Side-chain recognition between a minibinder and a bacterial Hsp20 protein

The target is a bacterial protein of the Hsp20/alpha crystallin family, the small heat shock proteins. Its binding site is an exposed β-strand edge, flanked by hydrophobic side chains and by loops bearing polar and aromatic groups.

Target sequence: MAKNLFKVAPDTVAYADGKTHKLIVEFAIPGAPTETIDVKILGDSIHLKAPAKNIEYVAVLALTWPVKPDKGEATYEHGLLRIEVPFKDPMEDAVKVVVKTGAVETKPKISTTGVAPPAVERSNDKAVAGKAV

Starting minibinder, 90 residues: DEPITFAFVIFSPVDDGTTAYTIFHVDGVAGRVYVYKGRARSPRQLRAVHRMIRRSRRLQRRLGRRDPRRYNREFRRLLRRFQREMRRLQ

The two are predicted to dock like this:
Amino acid sequence: MAKNLFKVAPDTVAYADGKTHKLIVEFAIPGAPTETIDVKILGDSIHLKAPAKNIEYVAVLALTWPVKPDKGEATYEHGLLRIEVPFKDPMEDAVKVVVKTGAVETKPKISTTGVAPPAVERSNDKAVAGKAV
Amino acid sequence: DEPITFAFVIFSPVDDGTTAYTIFHVDGVAGRVYVYKGRARSPRQLRAVHRMIRRSRRLQRRLGRRDPRRYNREFRRLLRRFQREMRRLQ
Repeated sequence: MAKNLFKVAPDTVAYADGKTHKLIVEFAIPGAPTETIDVKILGDSIHLKAPAKNIEYVAVLALTWPVKPDKGEATYEHGLLRIEVPFKDPMEDAVKVVVKTGAVETKPKISTTGVAPPAVERSNDKAVAGKAV
Repeated sequence: DEPITFAFVIFSPVDDGTTAYTIFHVDGVAGRVYVYKGRARSPRQLRAVHRMIRRSRRLQRRLGRRDPRRYNREFRRLLRRFQREMRRLQ
């Protein structure tokens, strides 16, 4: 049963760091002892309960872009709870079906550049025209 | 490389029986974050918040990576629909 703590919404700032592909969330929860802060990160949500002296900070952050919960980190200083968690690329796991046979070209080069799944860059490209040019 | 564009909703049930919510629209194409605050004062209004979240998740899966500019246009349309629903249910 509740301990007569009033539930309040913490002041919250959130943003995305495009260079690191992380979601960053900052909750202002002054007065909450560190050991009582309960943060749970799921693939599509973040849940906070943080009791303080006379109130309990409560928030649910529902995400539209999934994150990687096992890579989440939280720090707490000066009443500010900062959570950083990388976004999950929806296709990140999709390439497991491609079987690497012994037909991989011996010439290097992969240009696996910055795309989540490496494209099979070879066969169909009309790149014949690209090579000829 | 691709702009990160998405949305999320923070909601907190509070002791006056309402649910405070804040919608963040991160428009990575424009490099801006838009913030919309409100309060759901009834179960019907709270259900509208949850519908908006579900619609936003579907929109993200369809367009968020493939066509971020179109995602932003359609998210703004979805948000205006949500705001009209909330006023109607007031």

The binder's first strand pairs with the backbone of target V60, A62 and T64, while its first helix lies against target D44, T64 and W65. All structures, and all judgments of whether a mutation strengthens, weakens or maintains binding, come from computation rather than measurement. Each candidate is made from and compared with the template, the best design so far, which is replaced only when a candidate improves on it.

1. S56H replaces a serine in the binder's helix that only grazes target T64. The mutation is predicted to diminish binding. No reliable model of the complex emerges, so the cause is uncertain, though the larger ring may be hard to accommodate.

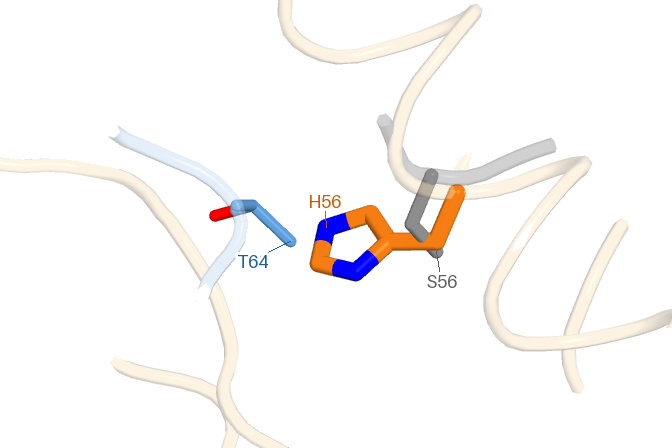
S56H beside target T64, with the old side chain in gray, the new one in orange and the target in blue. Each close-up shows one of several predicted models, with close polar atoms joined by dashes; the description keeps to bonds found in a majority of the models.

2. I53W enlarges a helix residue that rests against target A62. Predicted binding diminishes. The tryptophan still meets A62, but the binder shifts, and its R57 loses a hydrogen bond to the backbone of target D44. The bulky indole probably displaces the helix, at a cost that new contacts elsewhere do not repay.

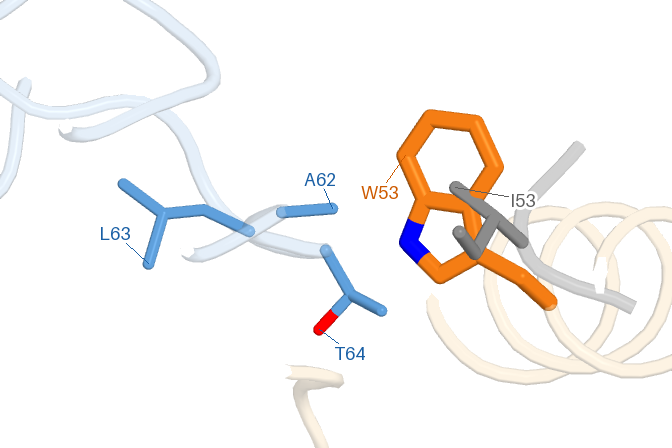
I53W with target A62, L63 and T64.

3. R57Q alters a helix arginine that forms a salt bridge with target D44, hydrogen-bonds to the backbones of D44 and L63, and lies against T64. This candidate is predicted to diminish binding. Glutamine retains the L63 bond and the T64 contact but gives up D44, a loss that appears to matter in this template.

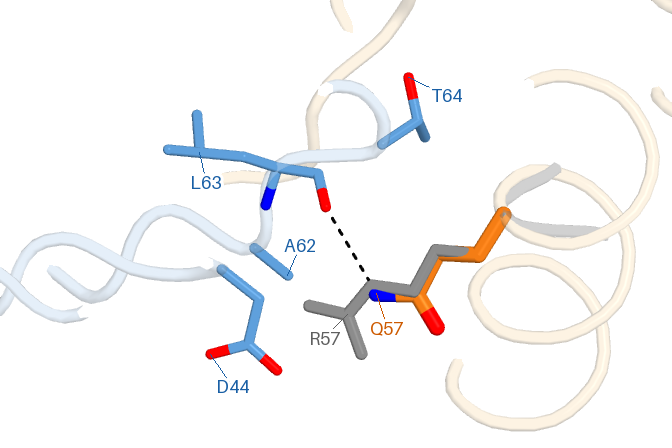
R57Q with target D44, A62, L63 and T64.

4. R57N puts a shorter amide in place of the same arginine, which links target D44, L63 and T64. Binding is predicted to diminish sharply. The binder cannot be placed with confidence, but asparagine is plausibly too short to reach even the L63 backbone.

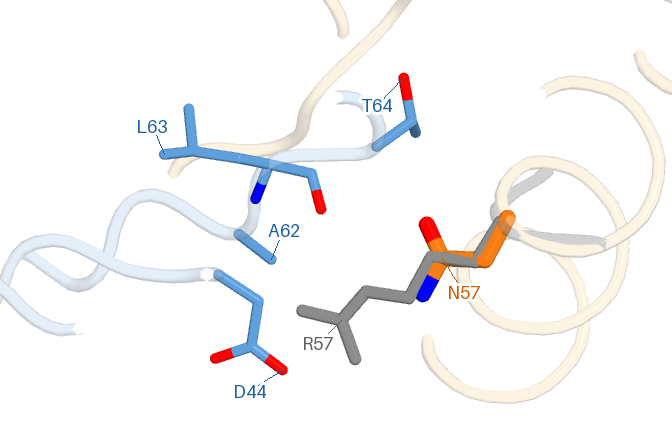
R57N laid onto the template's pose, with target D44, A62, L63 and T64.

5. F8W expands a ring on the binder's first strand that contacts target A14, L61 and L63. The change is expected to diminish binding. Tryptophan leaves L63 and reaches target Y15 and L23, while binder A7 loses its backbone pairing with target T64. The added bulk seems to disturb the joining of the strands.

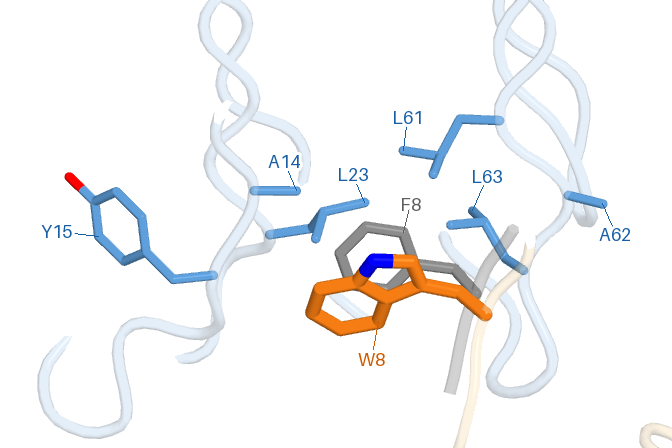
F8W with target A14, Y15, L23, L61, A62 and L63.

6. R65K exchanges basic residues at a binder loop position that leans on target W65. Predicted binding is essentially unchanged. The pose shifts and lysine only brushes target W65 and D89, which suggests that close contact here contributes little.

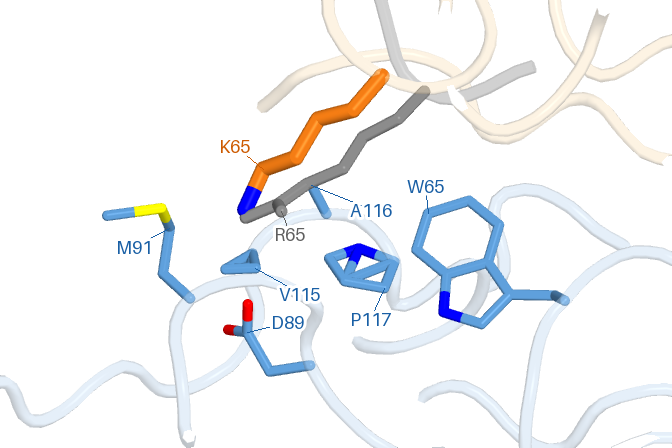
R65K with nearby target residues, including W65 and D89.

7. F24I removes a ring from the binder's second strand that makes glancing contact with target T12 and A14. Binding is predicted to hold steady. Isoleucine just skims A14, so neither side chain appears to do much at the interface of this template.

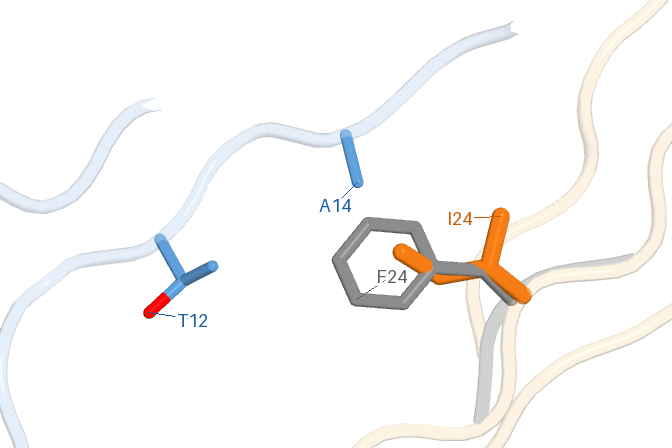
F24I with target T12 and A14.

8. R65V substitutes a small, uncharged residue for the loop arginine next to target W65. Computed binding stays about the same. Valine maintains the W65 contact, implying that the position needs neither length nor positive charge.

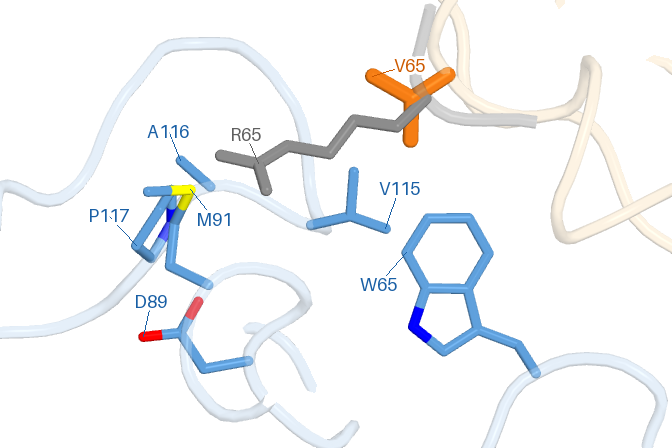
R65V with nearby target residues, including W65, D89 and M91.

9. I10Q places an amide on the first strand, where isoleucine touches target T12 and L61. The mutation is predicted to boost binding greatly, and this candidate becomes the template. Glutamine hydrogen-bonds to target T12 and the backbone of P10 while lying against A59 and L61. Binder I4 and F24 also gain contacts, with target G18 and T12 respectively. The amide probably satisfies polar groups that a hydrocarbon can only cover, while its methylene groups preserve nonpolar contact.

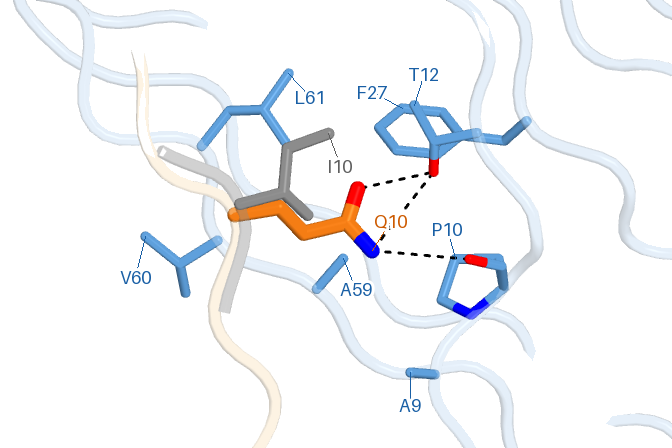
I10Q with target residues including P10, T12, A59 and L61.

10. Q10H replaces that glutamine, bonded to target P10 and T12, with another polar residue. Binding is predicted to diminish. Histidine retains only the contact with target L61, the pose moves, and binder S12 loses its bond to the backbone of target V58. Polarity alone seems insufficient, since a rigid ring is unlikely to match the reach and geometry of the flexible amide.

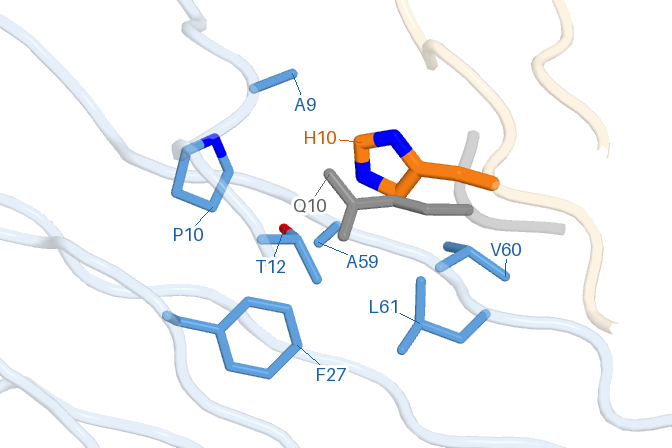
Q10H with target residues including P10, T12 and L61.

11. F11L changes a first-strand residue that both pairs with the backbone of target V60 and rests against that residue. The mutation is predicted to boost binding and joins I10Q in the template. Leucine keeps the backbone bond but loses the packing, so the contacts do not explain the gain.

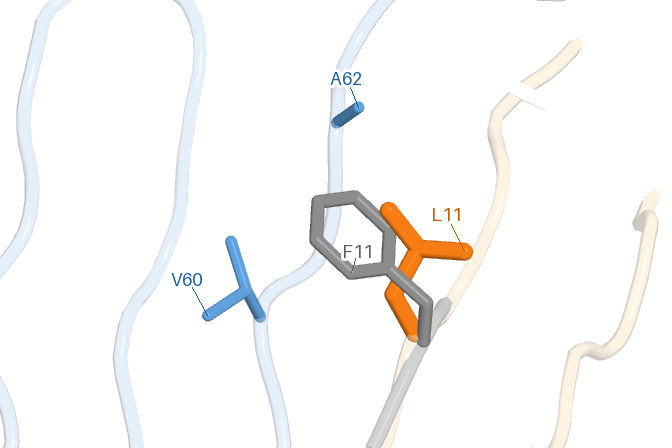
F11L with target V60 and A62.

12. R57M swaps the arginine that engages target D44, L63 and T64 for a long nonpolar residue. Predicted binding diminishes steeply. Methionine still touches T64 but forms neither the salt bridge nor the hydrogen bonds. Length without a hydrogen-bond donor appears inadequate here.

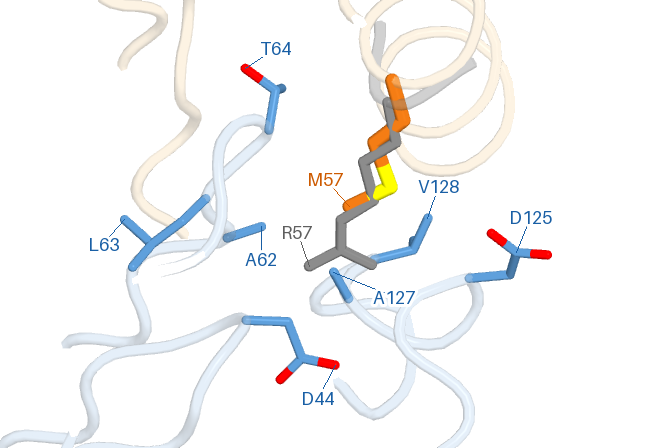
R57M with target residues including D44, L63 and T64.

13. Q60R alters a helix glutamine that hydrogen-bonds to target T64 and lies against both T64 and W65. The candidate is predicted to preserve binding. Arginine keeps the packing without the hydrogen bond, which therefore seems dispensable.

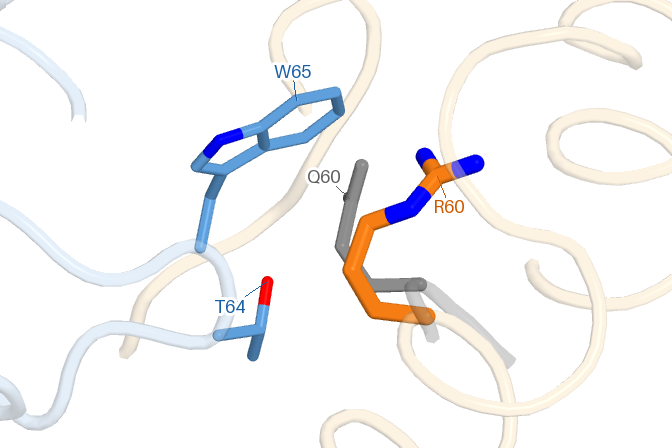
Q60R with target T64 and W65.

14. F8A reduces the side chain that meets target A14, L61 and L63 to a methyl group. This is predicted to boost binding, and the template becomes F8A+I10Q+F11L. Alanine touches only L61, but the binder's second strand gains contacts: F24 with target V13 and L61, and V26 with target Y15. Binder F6 and Q10 lose touch with target A16 and L61 respectively. Removing the ring probably lets the second strand settle against the target, a reading consistent with the penalty for tryptophan.

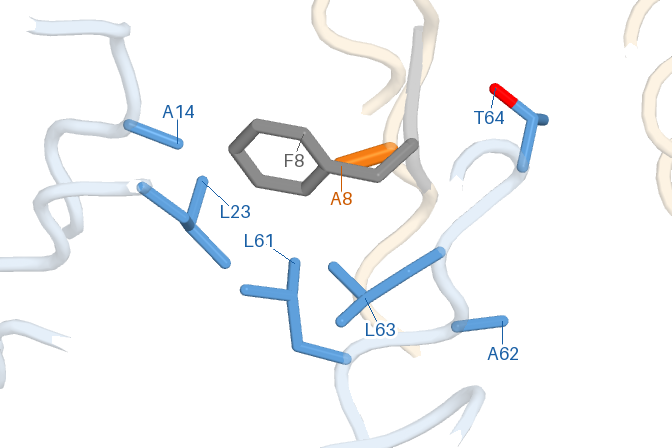
F8A with target residues including A14, L23, L61 and L63.

15. V9F adds a ring at a first-strand position whose backbone pairs with target A62. Modelled binding shows no appreciable change. The pairing persists and the ring finds no new partner, so this position seems to act mainly through its backbone.

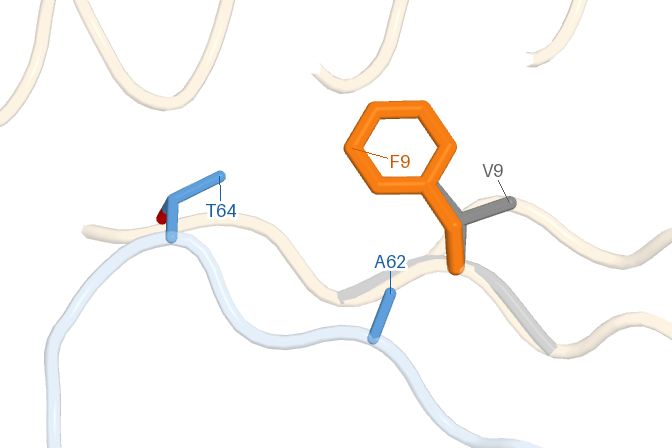
V9F with target A62 and T64.

16. R57Q is made again, now in F8A+I10Q+F11L, where the arginine still engages target D44, L63 and T64. This time binding is predicted to remain about level, and the template keeps its arginine. As before, glutamine holds L63 and T64 and releases D44. The remodelled strand interface may make D44 easier to spare, a reminder that a mutation's effect depends on its background.

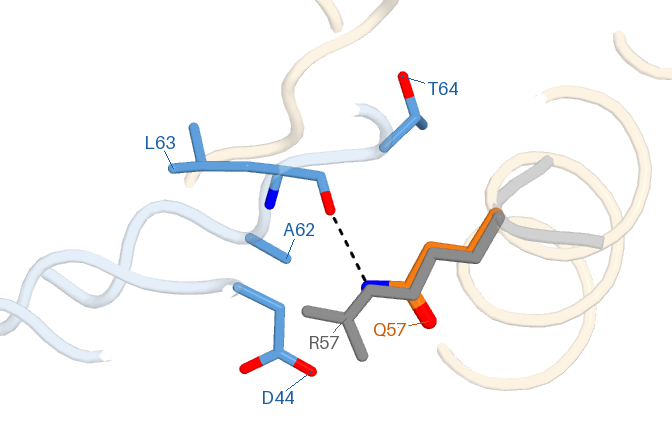
R57Q with target D44, A62, L63 and T64.

The best design overall is F8A+I10Q+F11L, from candidate 14. It is predicted to bind far better than the starting minibinder, and its interface is modelled with confidence.

Final sequence: DEPITFAAVQLSPVDDGTTAYTIFHVDGVAGRVYVYKGRARSPRQLRAVHRMIRRSRRLQRRLGRRDPRRYNREFRRLLRRFQREMRRLQ

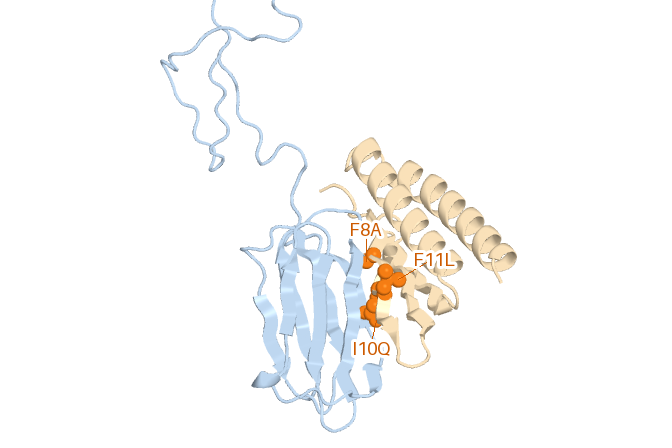
The whole final complex, with the target in pale blue, the binder in pale orange and the side chains that differ from the start as orange spheres.

Against this target, the predictions favor a binder strand whose positions 7, 9 and 11 pair with the backbone of target T64, A62 and V60. Along that strand they favor a small residue at position 8, leucine over phenylalanine at 11, and especially glutamine at 10, where it can hydrogen-bond to target P10 and T12. Binder I4, F6, F24 and V26 cover the neighboring, largely hydrophobic surface, although their individual contributions to the final design are untested.

On the binder's helix, the predictions favor a long hydrogen-bond donor at position 57 that reaches the backbone of target L63. Arginine is the most dependable choice, and glutamine matches it only in the final background. Binder positions 9, 60 and 65 tolerate the substitutions tried. The choices to avoid are tryptophan at 8 or 53, histidine at 56, isoleucine or histidine at 10, and a short or nonpolar side chain at 57.